The binder covers a surface of the bacterial N-acetyltransferase GCN5 where a helix ends, turns through a short loop and continues as a strand. Neighbouring strands, part of another helix and the target's C-terminal residue complete the site.

Target sequence: MTESSFTIRPATPADAGAIRDLTRAAYAKWIPVIGREPKPMAADYDQAVRAHPIDLLFVGGRLAALVEMIDEGEHWLIENLAVHPDFQGQGFGRRMLAHAEYRAAEANMVEMRLYTNKLFAENIRFYLAHGYGIDREEPYKGGFITHMSKVIGL

Starting design, an 87-residue minibinder: MKYPLFYSKDGKYQIYVDENGRFFLFEVRKKELKEITKKEAEKLLEENDFELVDLSDDFNEDFDSILEVEIYHKGKKRKIKVPLKKR

Backbone model:
């Protein structure tokens, strides 16, 4: 494969294990940073896949990235955006982010929101670089959660 | 359509450009967008810690044309290529 080729499809309940495994692989690097497992590593993806849209990106049959989206009425929330460590640094995070924003726009949403631990500086830098701003920071478990948003279709 | 061009590192301000090369300031916490001049944009860039947005993935998507923007940032004139989407 001389260039990355990929496919994106919605998750089904049969994907829950793969979603869990990818998420745990992607977030493991943050454990020493905050001294515990980040929330997505312990989430119930059997339940999540039935409750929210989760879209999956595959490269050569391998699950490389995912995005979990929640329609909160006046905005969509990015609940989980994860890229497998073997596929990081290749633009797949941005592709999934653009995909989520496109779906939100098709649903006539004008705002995307997310929150992440303030110490996940790589994540914050990623969202800032892709048009997200910082709305507020809230105390959480001895640290802070950064709330971010983007108005889509400006 | 407006395209993000710069963001402040504190996440409070964003500078956009439209297809006609007009500049806009978005104040994130106020959710306010207003047109600004190039001179005003350059003053904001000088007075605040801004970075250029990552446009690399936008070149991998379908686009109609490229807008070239010249603007002073960090003491030098930058030439920025912005892929304009079909919408």
């Amino acid at each position: 494969m001389t260039e990355s080729s990929f496919t994106i499809r919605p998750a089904t309940p049969a994907d829950a294990g793969a979603i869990r495994d990818l998420t745990r692989a992607a977030y493991a690097k943050w454990i020493p940073v905050i001294g515990r497992e980040p929330k997505p590593m312990a989430a119930d993806y059997d339940q999540a896949v039935r409750a929210h849209p989760i879209d999956l990106l595959f490269v050569g049959g391998r699950l490389a990235a995912l995005v979990e989206m929640i329609d909160e009425g006046e905005h969509w929330l990015i609940e989980n955006l994860a890229v497998h460590p073997d596929f990081q640094g290749q633009g797949f995070g941005r592709r999934m982010l653009a995909h989520a924003e496109y779906r939100a726009a098709e649903a006539n949403m004008v705002e995307m929101r997310l929150y992440t631990n303030k110490l996940f500086a790589e994540n914050i830098r990623f969202y800032l670089a892709h048009g997200y701003g910082i709305d507020r920071e809230e105390p959480y478990k001895g640290g802070f959660i950064t709330h971010m948003s983007k108005v889509i279709g400006l | 359509m407006k395209y993000p061009l710069f963001y402040s590192k504190d996440g409070k301000y964003q500078i956009y450009v439209d297809e006609n090369g007009r500049f806009f300031l978005f104040e994130v916490r106020k959710k306010e967008l207003k047109e600004i001049t190039k001179k005003e944009a350059e003053k904001l860039l000088e007075e605040n810690d801004f970075e250029l947005v990552d446009l690399s993935d936008d070149f991998n998507e379908d686009f109609d044309s490229i807008l070239e923007v010249e603007i002073y940032h960090k003491g030098k004139k930058r030439k920025i290529k912005v892929p304009l989407k079909k919408r």

All structures and outcomes here come from computer prediction, with nothing measured in a lab. Each design is made from the running best and compared with it.

What does Y16F, in the binder's second strand, do to the starting design?

Result: Predicted binding is stronger, and Y16F is carried forward. Both tyrosine and phenylalanine rest against the target's terminal L154, so the change keeps that contact and removes only a hydroxyl group. A less polar ring may suit the leucine better, though the contacts themselves show no difference.

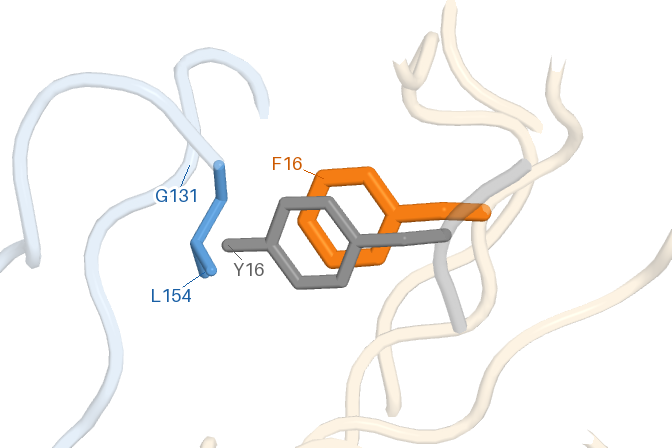
Y16F beside target G131 and L154, with the old side chain in gray, the new one in orange and the target's residues in blue. These views use one predicted model apiece and draw its polar contacts as dashes; a bond that most other predictions lack is treated as absent in the text.

How does Y7V, in the binder's first strand, compare with the running best?

Result: Predicted affinity is far lower. Binder Y7 lies against L128 and A129 near the end of the target helix, whereas the valine design cannot be placed on the target with confidence. A short, branched side chain probably cannot stand in for the tyrosine, which stays.

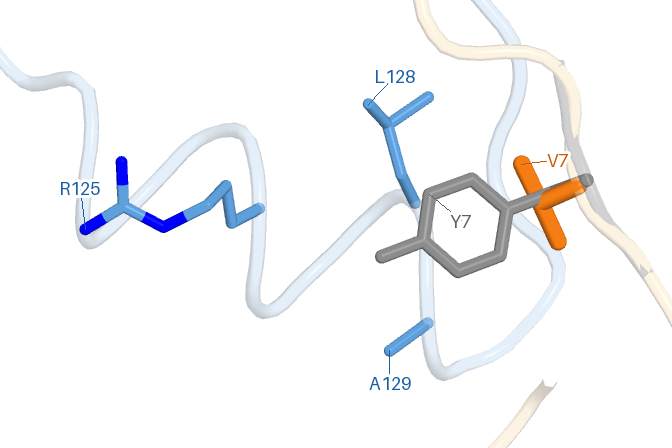
Y7V, overlaid on the earlier design's pose, with target R125, L128 and A129.

What follows from G11N, in the loop between the binder's first two strands?

Result: The change makes predicted binding much weaker. The backbone of binder G11 hydrogen-bonds to the backbone of target I134, and with asparagine no reliable binding arrangement emerges. Glycine has no side chain and can adopt unusual backbone angles, either of which may let this loop come close to the target strand.

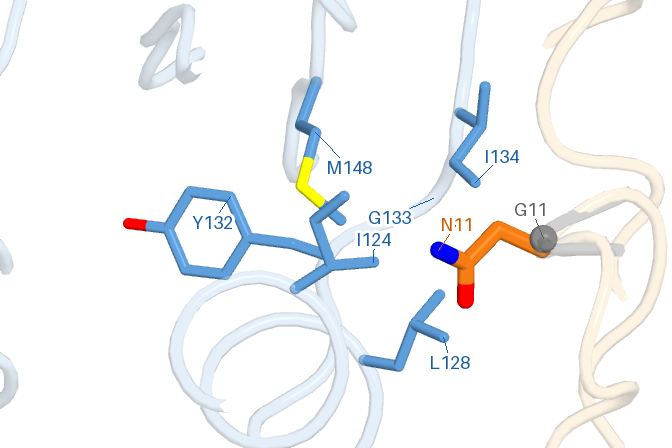
G11N, superimposed on the earlier design's pose, among target I124, L128, Y132, G133, I134 and M148.

What is the effect of Q14D, in the binder's second strand?

Result: This design has far lower predicted affinity. Binder Q14 hydrogen-bonds to the backbone of G131 and Y132 in the target loop, while the aspartate design has an uncertain position on the target. Aspartate is shorter, negatively charged and unable to donate a hydrogen bond as an amide does, so it is probably a poor partner for this stretch of backbone.

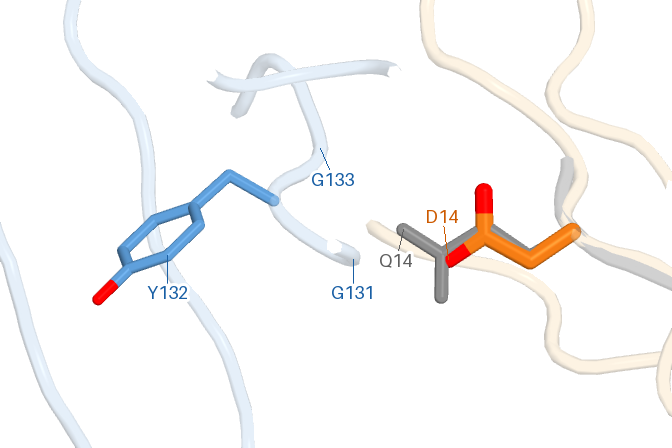
Q14D, placed on the earlier design's pose, next to target G131, Y132 and G133.

How does the design fare with N60I, in the binder's second helix?

Result: Predicted binding is weaker. Binder N60 only grazes M1 and E3 at the target's N-terminus, and isoleucine makes similarly faint contact with target R95. Elsewhere, binder K2 gains a backbone hydrogen bond with target L154. These contacts do not explain the decline.

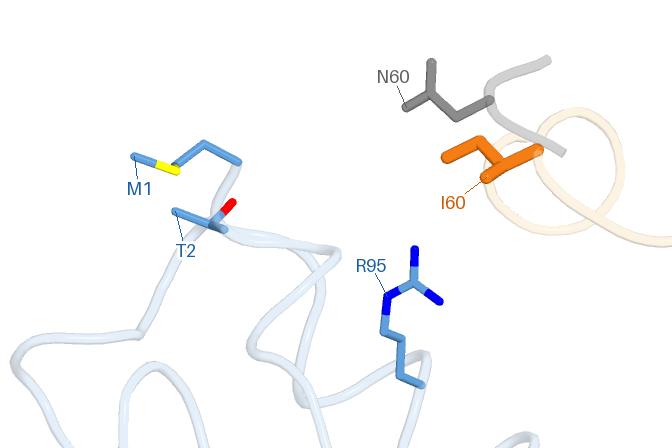
N60I with target M1, T2 and R95.

What happens when Y7Q puts an amide in the binder's first strand?

Result: Predicted affinity is much lower than for the running best. The tyrosine's fit against target L128 and A129 gives way to a complex too uncertain to interpret. Glutamine can form hydrogen bonds but has no broad ring to lay against these nonpolar residues, which suggests that a polar tip alone is insufficient.

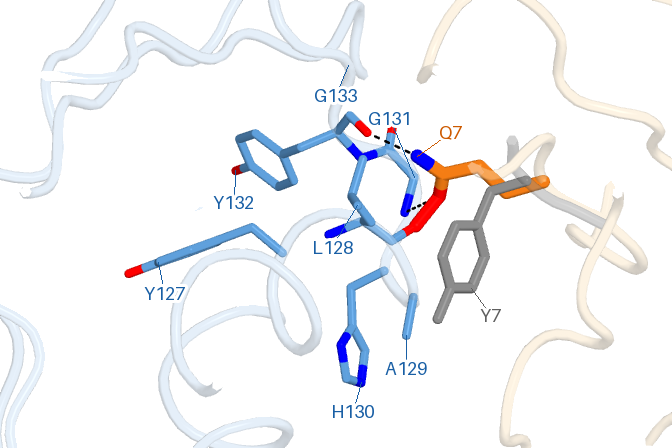
Y7Q alongside the target stretch from Y127 to G133.

What does K31S do in the binder's fourth strand?

Result: It gives far weaker predicted binding. Binder K31 forms salt bridges with target E111 and D135 and a hydrogen bond with target S149. The serine design has no dependable placement. Serine lacks both the length and the positive charge that appear to suit lysine to this acidic patch.

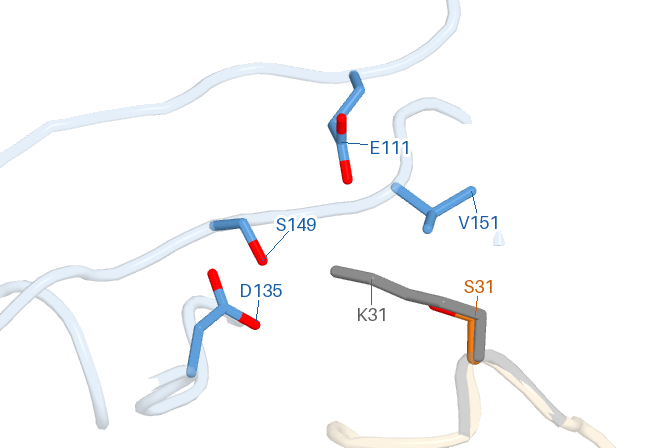
K31S, overlaid on the earlier design's pose, with target E111, D135, S149 and V151.

Where does R29V, in the loop before the binder's fourth strand, leave the design?

Result: Predicted affinity is lower, so arginine stays. Binder R29 hydrogen-bonds to the backbone of target I134 and D135 and also leans against D135. Valine keeps the contact with D135 but loses the hydrogen bonds, which is a plausible source of the cost.

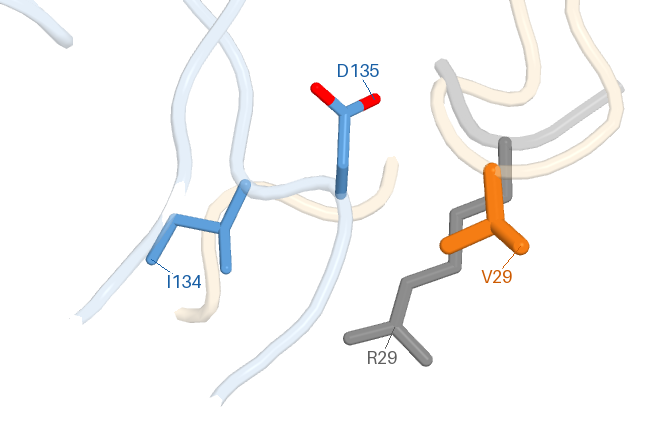
R29V next to target I134 and D135.

What comes of Y7F, which removes the hydroxyl from the tyrosine in the binder's first strand?

Result: Predicted binding is much weaker. Although phenylalanine retains the ring that meets target L128 and A129, the design no longer settles into a trustworthy position. The hydroxyl therefore seems to matter, but the contacts reveal no hydrogen-bond partner for it. The same swap helps at binder position 16, so each tyrosine has to be judged in its own setting.

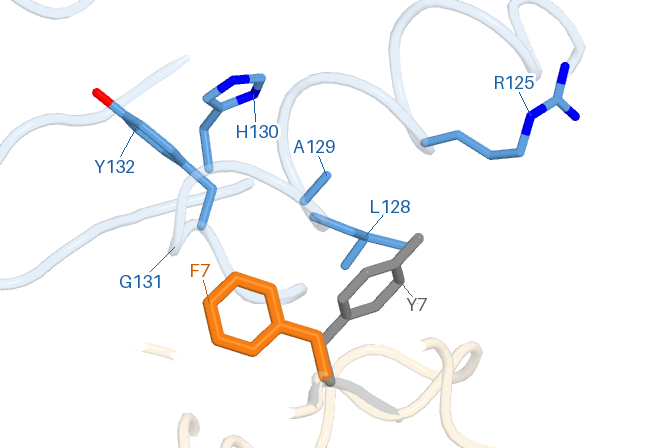
Y7F, superimposed on the earlier design's pose, with target R125 and L128 through Y132.

How does V28Q, in the loop after the binder's third strand, affect the design?

Result: Predicted affinity is higher, and the running best becomes Y16F/V28Q. Binder V28 simply sits against target G133. Glutamine keeps that contact and adds hydrogen bonds to the side chains of target D135 and S149 and to the backbone of S149. Binder Q14 also settles against target G131. The gain probably comes from a longer, polar side chain engaging groups that valine cannot bond with.

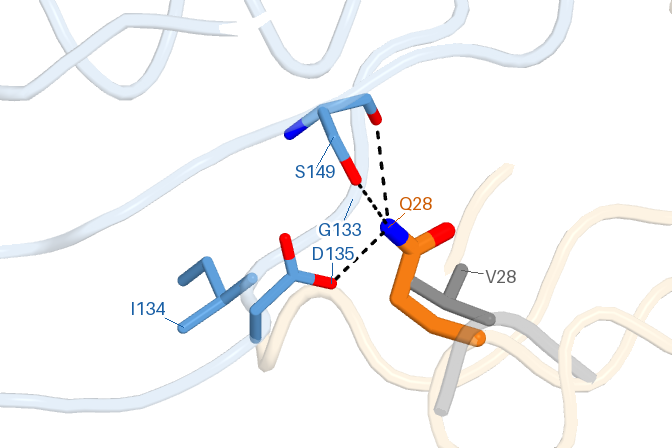
V28Q among target G133, I134, D135 and S149.

What is the outcome of P4L, in the binder's first strand?

Result: The design shows stronger predicted binding, making P4L/Y16F/V28Q the running best. Binder P4 has no consistent contact with the target, while leucine brushes target L128, A129, H130 and G131. Binder K2 also comes to rest against target L154. These new contacts may help, as may the removal of a proline, which restricts the backbone and often fits a strand poorly.

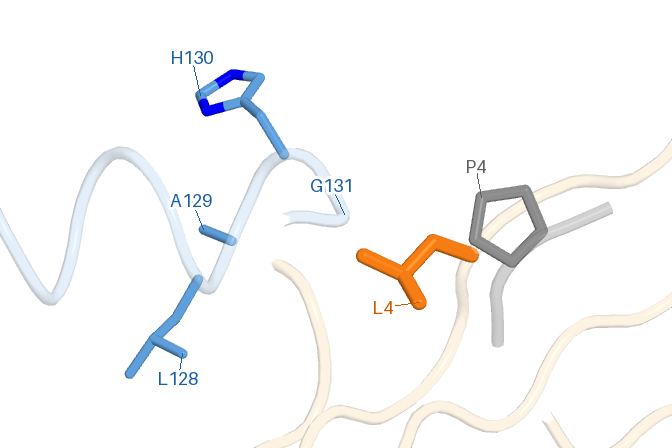
P4L near target L128, A129, H130 and G131.

On this running best, what does Y7L do in the same binder strand?

Result: Predicted affinity is far lower. Tyrosine covers both L128 and A129 of the target, but leucine meets only L128. Binder K2 loses its contact with target L154, and a new salt bridge between binder D57 and target R94 does not compensate. Together with the valine, glutamine and phenylalanine designs, this suggests that the position needs tyrosine's ring and hydroxyl together.

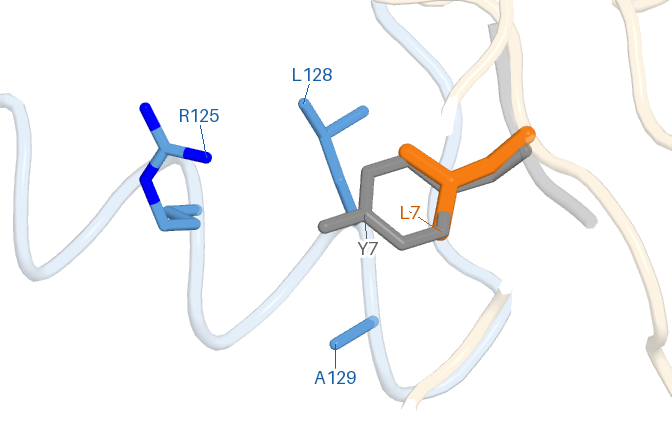
Y7L with target R125, L128 and A129.

How does K85P, in a loop near the binder's C-terminus, compare?

Result: Predicted binding is about the same, and the change is not kept. Binder K85 lies near the like charge of target R94, whereas proline makes no lasting contact with the target. Binder E61 gains a salt bridge with target R95. Both shifts look favorable on charge alone, yet they bring no clear benefit.

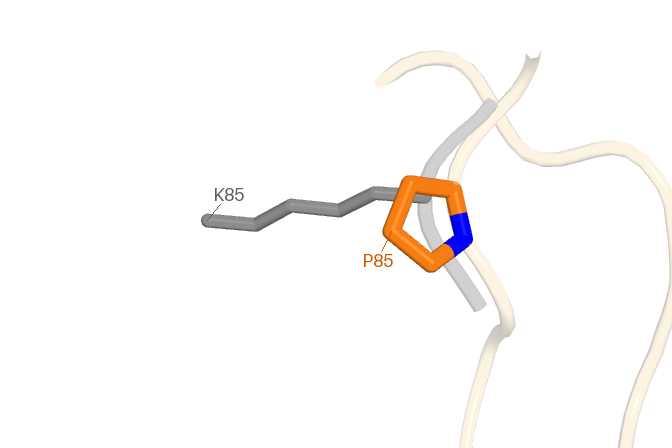
K85P, with no target residue near enough to be drawn.

What happens with K31N, in the binder's fourth strand?

Result: Predicted binding becomes far weaker. The lysine's salt bridges to target E111 and D135 and its hydrogen bond to S149 disappear, leaving asparagine in only glancing contact with target V151. As with serine, a shorter, neutral polar group seems unable to replace a long, positively charged one. Neither design separates the role of length from that of charge.

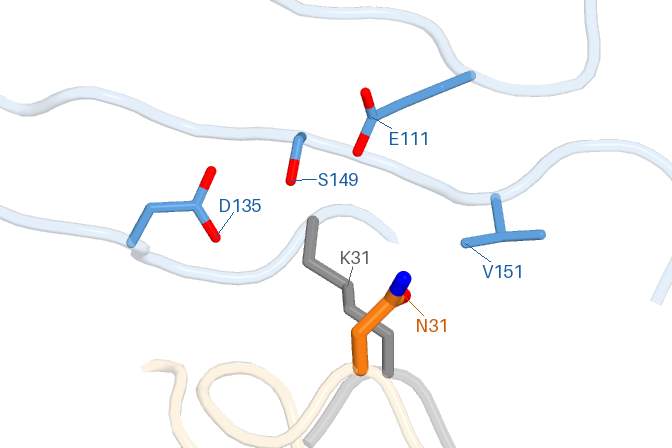
K31N with target E111, D135, S149 and V151.

What does D58W, in the binder's second helix, mean for the design?

Result: Predicted affinity is essentially unchanged, and the running best keeps its aspartate. Binder D58 forms a salt bridge with target R94, while tryptophan finds no steady partner on the target. This bridge appears to add little, perhaps because water competes well for charged groups at the edge of an interface.

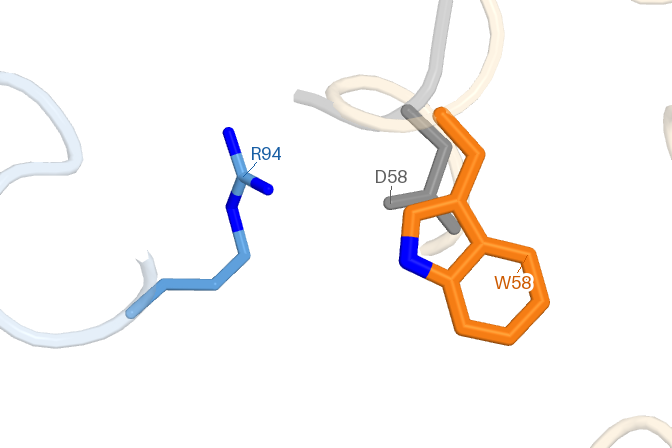
D58W and target R94.

How does Q28H, in the loop after the binder's third strand, measure up?

Result: Predicted binding holds about level, and glutamine stays. Like glutamine, histidine touches target G133 and hydrogen-bonds to D135 and S149. It gives up the bond to the S149 backbone but lies against I134 and S149. Elsewhere, binder K2 loses contact with target L154, and binder F26 with target V151. The gains and losses may offset each other, with either polar side chain able to serve this site.

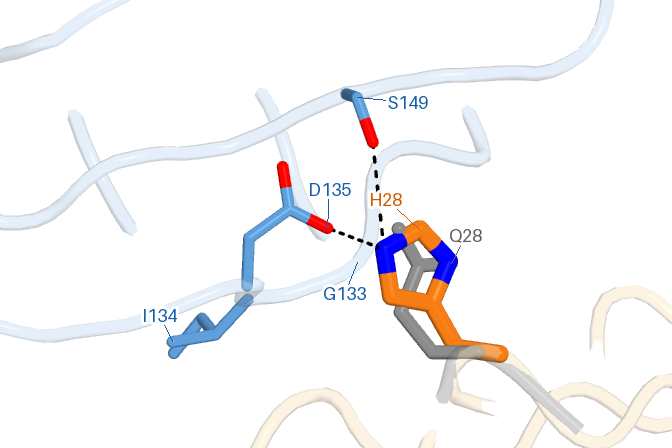
Q28H among target G133, I134, D135 and S149.

The best design overall is P4L/Y16F/V28Q, which has a confidently modelled interface and far stronger predicted binding than the start.

Its sequence: MKYLLFYSKDGKYQIFVDENGRFFLFEQRKKELKEITKKEAEKLLEENDFELVDLSDDFNEDFDSILEVEIYHKGKKRKIKVPLKKR

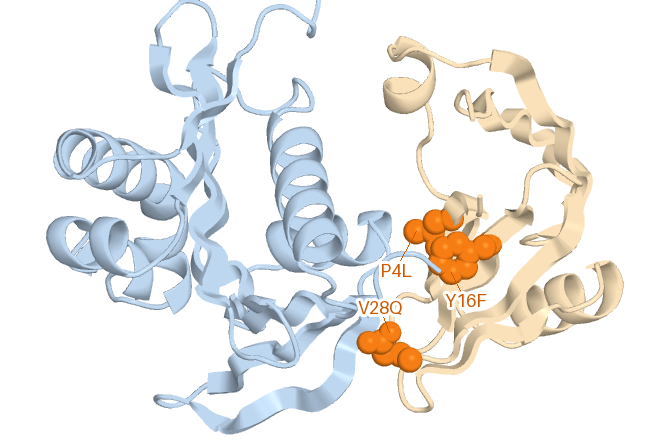
The whole final complex, with the target in pale blue, the binder in pale orange and the side chains changed by P4L/Y16F/V28Q as orange spheres.

The predictions favor a binder that follows the target's helix, loop and strand from L128 to D135, with binder positions 7, 11, 14 and 31 carrying the interface. They call for tyrosine at 7 against target L128 and A129, glycine at 11 beside the I134 backbone, and glutamine at 14 to bond with the backbone around G131. At 31 they favor a long, positive lysine that reaches target E111, D135 and S149.

Around this core, predicted affinity is higher with a hydrogen-bonding side chain at binder position 28, either glutamine or histidine, facing target D135 and S149. Leucine is preferred to proline at binder position 4, phenylalanine to tyrosine at 16, arginine to valine at 29 and asparagine to isoleucine at 60. Binder positions 58 and 85, near target R94, tolerate the changes tried. What the predictions most disfavor in the binder is replacing Y7, even with phenylalanine, putting asparagine at 11 or aspartate at 14, and exchanging K31 for a short, neutral residue.